Interviewer: What is the target, and where does the binder sit?

Designer: It is a proteinase inhibitor I42 chagasin domain-containing protein from Enhygromyxa salina. A 63-residue minibinder lies against several of its strands and a loop. The structures and binding effects are all computed, so they would need confirming by experiment.

Interviewer: The target sequence is MQVEEEPAQASSAITLGDLQTEITAPVGAELYYAYPDHASVGYGAVFEVEDPQIIQHLRTDVAFEQSKADRAGKTGADKATGTFVFKAVAPGTTGLRITRKFRGETEYEAAFTITVVEP

The starting binder is NRRFNLRKFRATVYLYRNGVVVERSEATVEARSAYSFLYNREPIYEAIYAPQGITVEFDIEEI

Structure prediction before any mutation:
């Protein structure tokens, strides 16, 4: 007698909000942090992960408010929403810090404690 | 220089649907000013929640 096992379908998307600083995520979850981005005027963001063996930066997505055609030849029309995407890759606990900057100076800082668990 | 002049605030967010509070969250945040916090977070919360018919309001108090 043979039992069919369905593969576990682990699909979890977690939006990081600044007011929930302790986050529990299953292995395989993606964690999203969105921020206003406007590089031409000096706004930006950086992140720091304490333990990259637990949480890894997957990609940074940028969605511009104006189309490419509408931005052509316009100074400062690069206003966008940036999104850091992280993946929970192994069980454990790590810090994640997001720093928002204006012209090299820190404007805002968010800190998270992420606990990754087996699904 | 990364943390120059950061101040601590108690930030409370209220989510409303049809004029009724459906969620309240609170945390300590570090920002150069209440304005800097709102610039960085309010548009993001509005973008997330407005399509759901949810209105967002912040209450920021320095601590």
């Amino acid at each position: 007698m043979q039992v069919e096992e369905e593969p576990a379908q682990a699909s979890s998307a977690i939006t990081l909000g600044d007011l929930q600083t302790e986050i529990t995520a299953p292995v395989g979850a993606e964690l999203y942090y969105a921020y206003p981005d406007h590089a031409s005027v000096g706004y930006g963001a950086v992140f720091e992960v304490e333990d990259p063996q637990i949480i890894q930066h997957l990609r940074t997505d940028v969605a511009f408010e104006q189309s490419k055609a509408d931005r052509a030849g316009k100074t400062g029309a690069d206003k966008a929403t940036g999104t850091f995407v992280f993946k929970a890759v192994a069980p454990g606990t790590t810090g994640l810090r997001i720093t928002r900057k204006f012209r090299g100076e820190t404007e805002y800082e968010a800190a998270f404690t992420i606990t990754v668990v087996e699904p | 220089n990364r943390r120059f002049n950061l101040r601590k605030f108690r930030a409370t967010v209220y989510l409303y649907r049809n004029g009724v509070v459906v969620e309240r969250s609170e945390a300590t945040v570090e920002a150069r000013s209440a304005y800097s916090f709102l610039y960085n977070r309010e548009p993001i919360y509005e973008a997330i929640y407005a399509p759901q018919g949810i209105t967002v309001e912040f209450d920021i108090e320095e601590i």

One candidate swaps the binder's arginine 32 to glutamate and arginine 41 to glutamate. What do the originals touch?

Designer: Arg32 forms a salt bridge with the target's Glu105 and pairs backbones with Glu107. Arg41 bridges to its Asp18, hydrogen-bonds to Tyr33 and Ala34, and rests on Tyr108. Predicted affinity falls sharply, with no reliable placement of the binder. Both swaps put negative charge beside target acids, so repulsion is plausible.

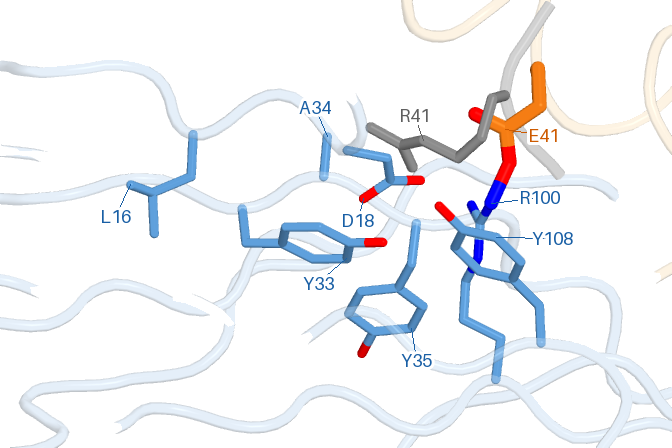
Arginine 41 to glutamate near the target's Asp18, Tyr33 and Tyr108, with the old side chain gray, the new orange and target residues blue. These views use one predicted model apiece and draw its polar contacts as dashes; a bond that most other predictions lack is treated as absent in the text.

Interviewer: What about valine 13 to alanine?

Designer: Binder Val13 packs against the target's Leu19. Predicted affinity holds about level. Alanine only grazes that leucine, suggesting the contact matters little. The starting design stays.

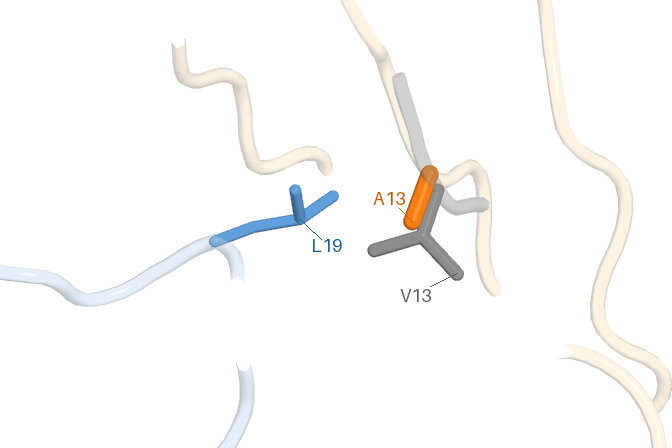
Valine 13 to alanine beside the target's Leu19.

Interviewer: And serine 36 to valine?

Designer: Ser36, in the binder's helix, hydrogen-bonds to and leans on the target's Glu107. The modelled interaction gets stronger, making this the running best. Valine gives up the bond but keeps the packing, and binder Leu6 now reaches Glu107 too. A small greasy group may suit the glutamate's carbon stem.

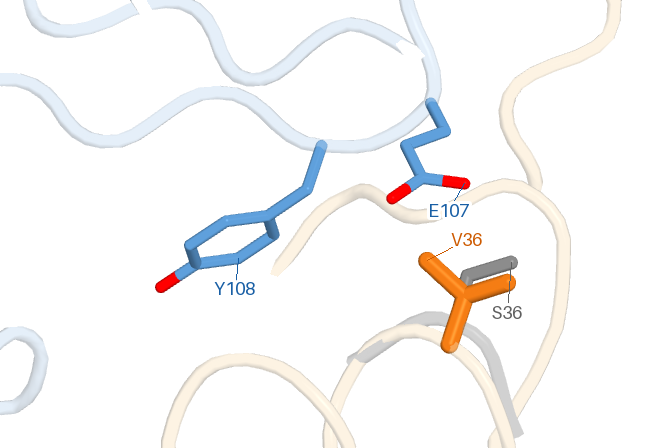
Serine 36 to valine beside the target's Glu107 and Tyr108.

Interviewer: Suppose valine 13 to alanine comes with isoleucine 48 to glutamine?

Designer: Val13 meets the target's Leu19, while the helix's Ile48 brushes its Thr15. Predicted affinity rises, and both swaps are kept. Ala13 again loosens the leucine contact, but Gln48 settles against Thr15. Alanine's earlier neutrality points toward the longer, polar glutamine, though that swap never appears alone.

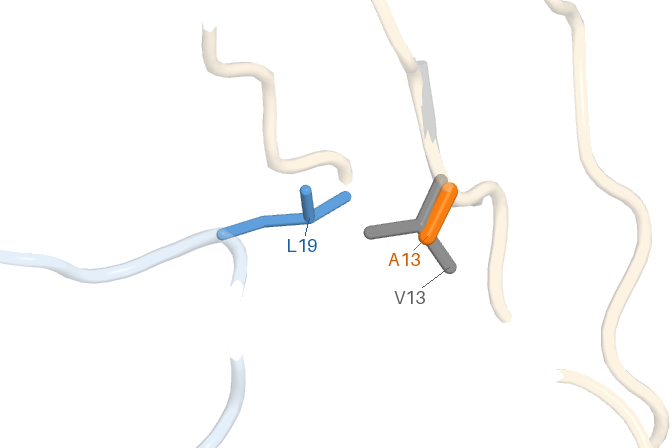
Valine 13 to alanine next to the target's Leu19.

Interviewer: How do alanine 31 to glycine and tyrosine 45 to threonine fare?

Designer: Binder Ala31 lightly touches the target's Glu107 and Tyr108, and Tyr45 skims its Gly17–Leu19 loop. The pair is predicted to weaken binding greatly, leaving the pose uncertain. Glycine could loosen the binder's strand, and branched threonine suits helices poorly. Neither is kept.

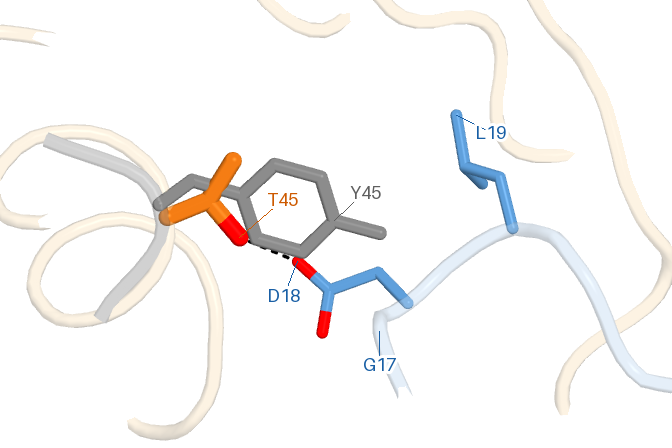
Tyrosine 45 to threonine by the target's Gly17, Asp18 and Leu19.

Interviewer: Take arginine 32 to tyrosine, phenylalanine 37 to glutamine and phenylalanine 58 to tyrosine.

Designer: Arg32 holds the target's Glu105 and Glu107, Phe37 lies against its Tyr108, and Phe58 just reaches its Leu19. The modelled interaction gets far weaker, without a trustworthy pose. Losing the ring-to-ring packing is one possible cause among several. The running best stands.

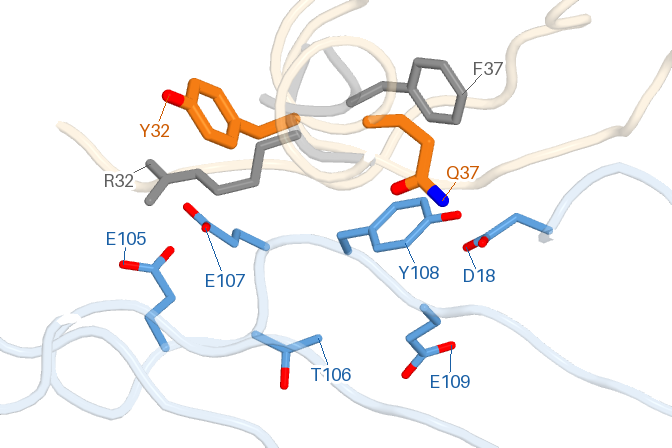
Arginine 32 to tyrosine and phenylalanine 37 to glutamine, overlaid on the earlier pose near the target's Glu105, Glu107 and Tyr108.

Interviewer: What of glutamate 26 to isoleucine, alanine 31 to tyrosine, tyrosine 39 to phenylalanine and arginine 41 to tyrosine?

Designer: On the target, Glu26 grazes Leu19, Ala31 grazes Glu107 and Tyr108, and Tyr39 covers Pro36 and Tyr43. Arg41 engages Asp18, Tyr33, Ala34 and Tyr108. Predicted affinity falls steeply, and no dependable complex emerges, so all are dropped. Tyrosine probably cannot reproduce arginine's bonds, and a ring at binder position 31 may crowd the interface.

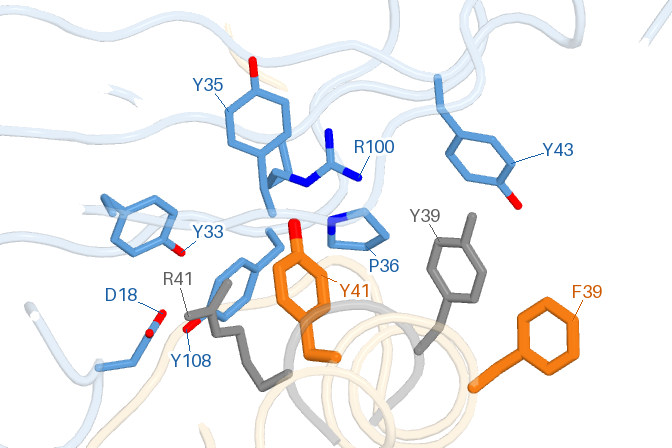
Arginine 41 to tyrosine and tyrosine 39 to phenylalanine, overlaid on the earlier pose near the target's Asp18, Tyr33, Pro36 and Tyr43.

Interviewer: And serine 25 to lysine, glutamate 30 to tyrosine, arginine 32 to glutamine and tyrosine 45 to tryptophan?

Designer: Ser25 and Tyr45 skim the target's loop around Leu19. Glu30 pairs backbones with its Glu109, bringing like charges together, and Arg32 bridges to its Glu105. This set is predicted to strengthen binding and becomes the running best.

Binder Lys25 takes over the salt bridge to target Asp18 from Arg41, and binder Tyr49 bonds there too. Trp45 covers the target's Asp18 and Leu19 and bonds to its Gly17 backbone. Tyr30 keeps the strand pairing without the repulsion, while Gln32 trades its bridge for a bond to the target's Thr106 backbone. Any of these could contribute.

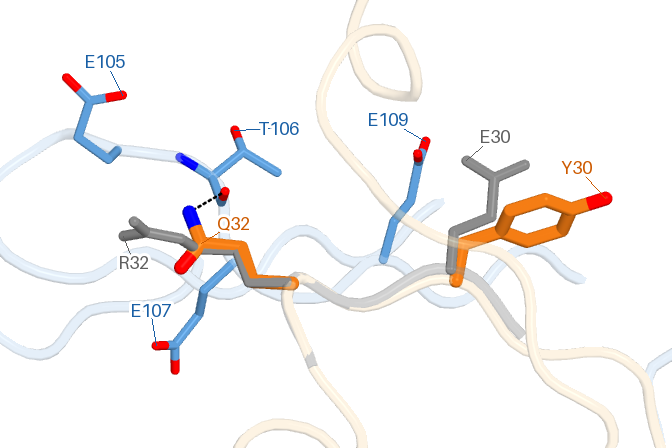
Arginine 32 to glutamine and glutamate 30 to tyrosine along the target's Glu105, Thr106, Glu107 and Glu109.

Interviewer: Consider arginine 3 to lysine, tyrosine 30 to lysine, phenylalanine 37 to leucine and tryptophan 45 to glutamine.

Designer: Arg3 and Tyr30 hold the target's Glu109, Phe37 its Tyr108, and Trp45 its loop. The modelled interaction gets much weaker, and the placement is doubtful. Removing three aromatic rings likely costs packing. None carries forward.

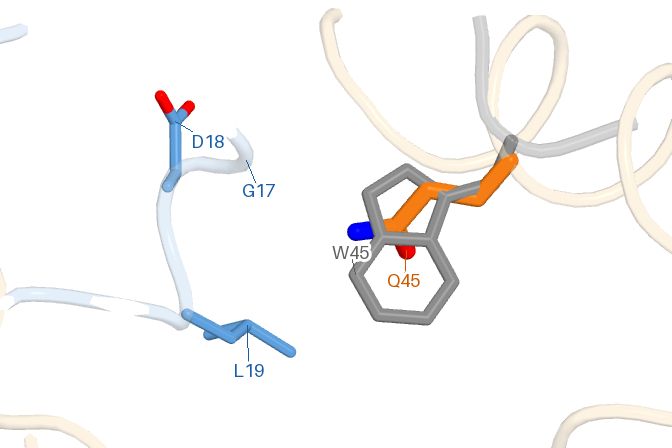
Tryptophan 45 to glutamine by the target's Gly17, Asp18 and Leu19.

Interviewer: How about arginine 2 to asparagine, tyrosine 16 to arginine and glutamine 32 to arginine?

Designer: Arg2 brushes the target's Thr106, Tyr16 has no lasting partner, and Gln32 bonds to its Thr106 and Glu107. Predicted affinity hardly moves, so the running best stays. Asn2 gains a bond to Thr106 while Arg32 loses one, without recovering its salt bridge. The changes may cancel.

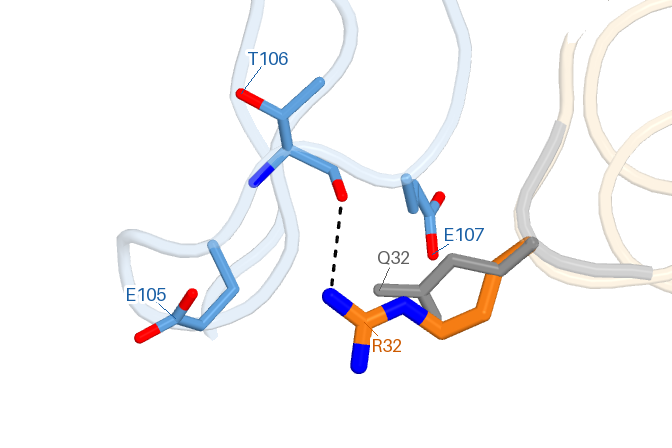
Glutamine 32 to arginine near the target's Glu105, Thr106 and Glu107.

Interviewer: What does phenylalanine 37 to lysine do alone?

Designer: The binder's ring sits against target Tyr108. Predicted affinity falls drastically, with no credible pose, and the swap is discarded. This isolates the position, which seems to need a broad hydrophobic face that charged, flexible lysine lacks.

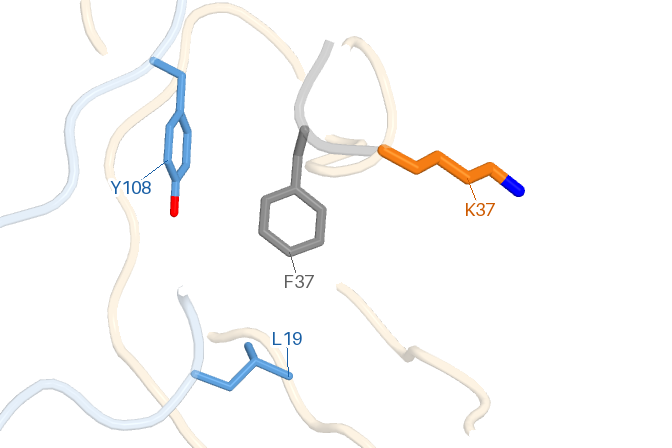
Phenylalanine 37 to lysine near the target's Leu19 and Tyr108.

Interviewer: And arginine 3 to glutamine, glutamate 26 to proline, tyrosine 30 to leucine and phenylalanine 37 to isoleucine?

Designer: Arg3 and Tyr30 engage the target's Glu109, Glu26 grazes its Leu19, and Phe37 meets its Tyr108. Together the swaps are predicted to weaken binding severely, leaving the pose unresolved, and are set aside. Isoleucine may be a poor substitute for the ring, but proline could also disrupt the binder's strand.

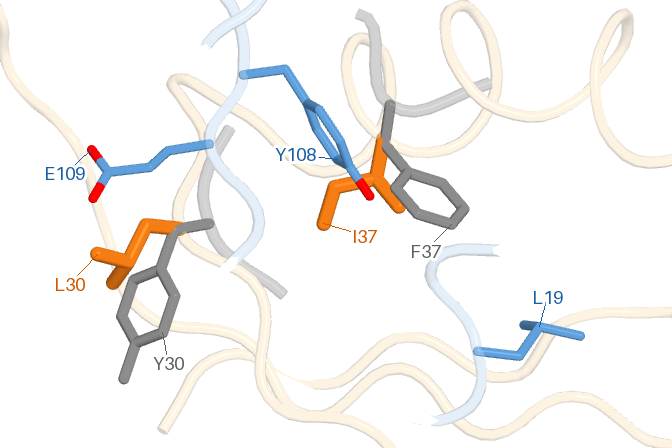
Tyrosine 30 to leucine and phenylalanine 37 to isoleucine near the target's Leu19, Tyr108 and Glu109.

Interviewer: What happens with tyrosine 39 to lysine, asparagine 40 to alanine and glutamine 48 to serine?

Designer: Tyr39 covers the target's Pro36 and Tyr43, Asn40 hydrogen-bonds to its Arg100 and Glu107, and Gln48 now only skims its Thr15 and Asp18. The modelled interaction gets weaker, so nothing is kept. Lys39 and Ala40 retain glancing contacts, and Ser48 no steady ones. The helix probably loses both packing and polar anchoring.

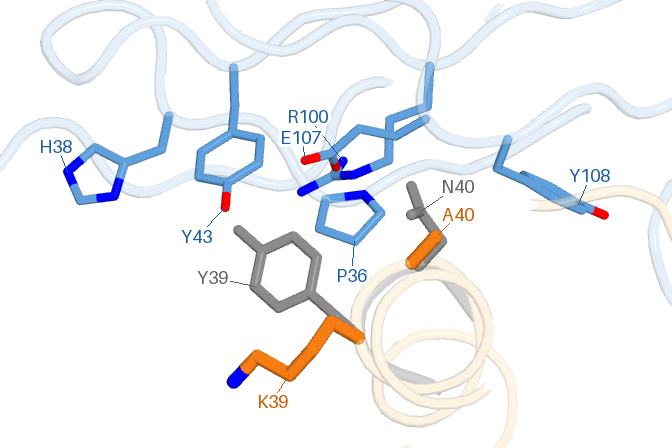
Asparagine 40 to alanine and tyrosine 39 to lysine near the target's Pro36, Tyr43, Arg100 and Glu107.

Interviewer: Take arginine 2 to asparagine, tyrosine 35 to arginine and glutamate 42 to arginine.

Designer: Arg2 brushes the target's Thr106, and the other two have no steady partners. Predicted affinity rises, giving a new running best. None of the new side chains holds the target, but binder Asn1 now meets target Arg97, Arg3 bridges to its Glu48, and Phe4 rests on its Thr99. Added positive charge may suit this acidic target, though the contacts don't reveal which swap matters.

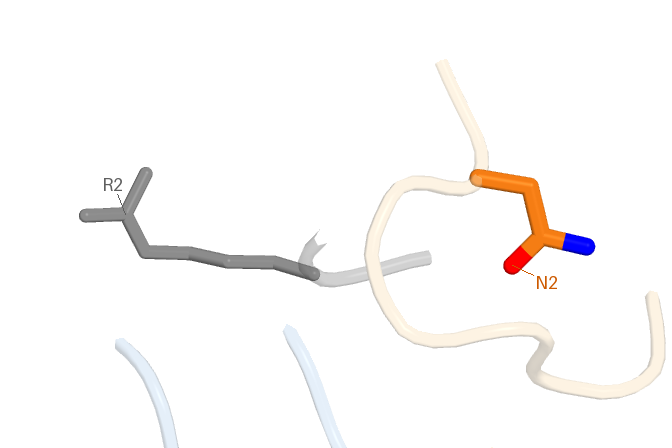
Arginine 2 to asparagine, with the old binder overlaid on the new pose and no target residue close enough to draw.

Interviewer: And asparagine 2 to arginine, phenylalanine 4 to glutamate and alanine 27 to glycine?

Designer: Asn2 has no stable contact, Phe4 lies across the target's Thr99, Thr106 and Glu109, and Ala27 meets its Leu19. Predicted affinity falls, and the running best remains. Arg2 and Glu4 find no steady partners, and Gly27 barely reaches the leucine. Lost packing and an acid near the target's Glu109 could explain it.

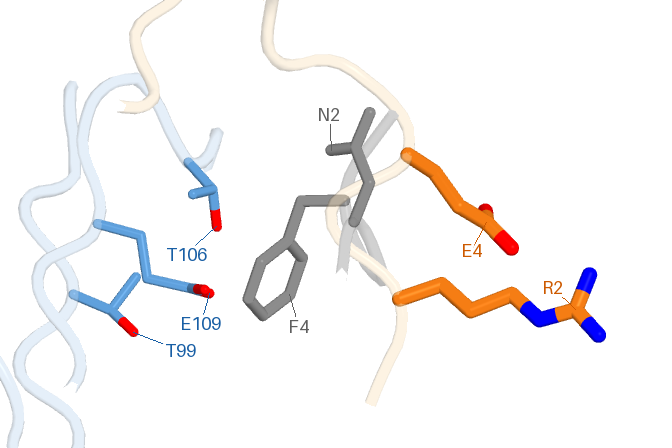
Phenylalanine 4 to glutamate and asparagine 2 to arginine near the target's Thr99, Thr106 and Glu109.

Interviewer: What about valine 36 to histidine?

Designer: Binder Val36 leans on target Glu107. This swap is predicted to weaken binding and is not kept. Histidine still packs there, but the binder's tip loses contact with the target's Arg97 and Glu48. The bulkier ring may shift the fit.

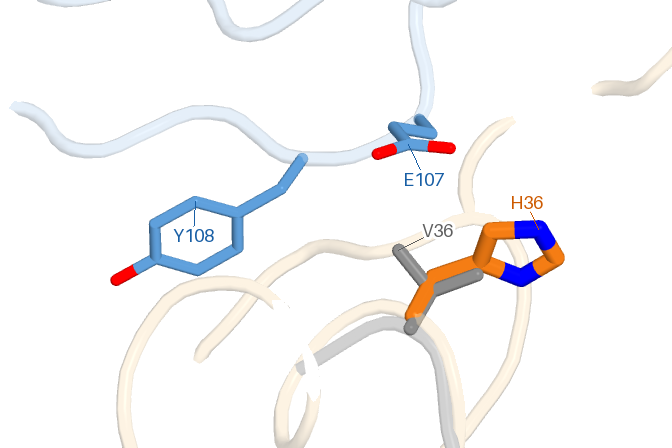
Valine 36 to histidine beside the target's Glu107 and Tyr108.

Interviewer: Which design comes out best overall?

Designer: The one that adds Asn2, Arg35 and Arg42 to the earlier retained swaps. Its modelled interaction is far stronger than at the start, with a confident pose.

Its sequence is NNRFNLRKFRATAYLYRNGVVVERKEATVYAQSARVFLYNRRPIWEAQYAPQGITVEFDIEEI

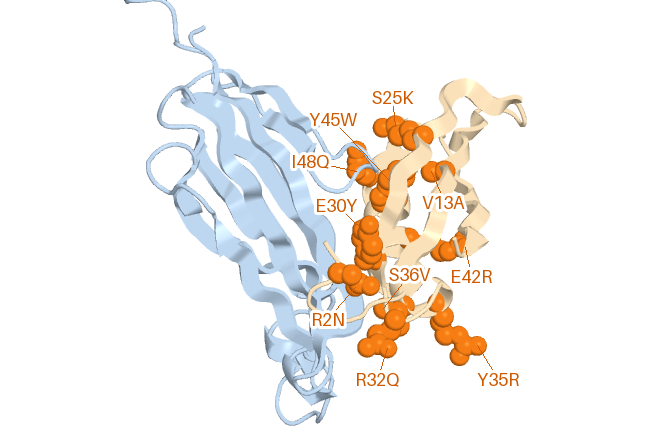
The whole final complex, with the target pale blue, the binder pale orange and side chains differing from the start as orange spheres.

Interviewer: So what does this target want?

Designer: The predictions favor phenylalanine at binder position 37 against the target's Tyr108, and compact valine at 36 against its Glu107. Single swaps support both.

Grouped swaps and contacts suggest the rest. Binder positions 30 and 32 pair backbones with the target's Glu109 and Glu107. Rings at binder positions 4, 39 and 45 cover the target's Thr99, Pro36 and Leu19, respectively. Binder Asn40 and Arg41 supply hydrogen bonds, while Arg3 and Lys25 offer positive charge to target acids.

The predictions argue against acids facing those acids, stripping away interface rings, and glycine or proline in the binder's contacting strand.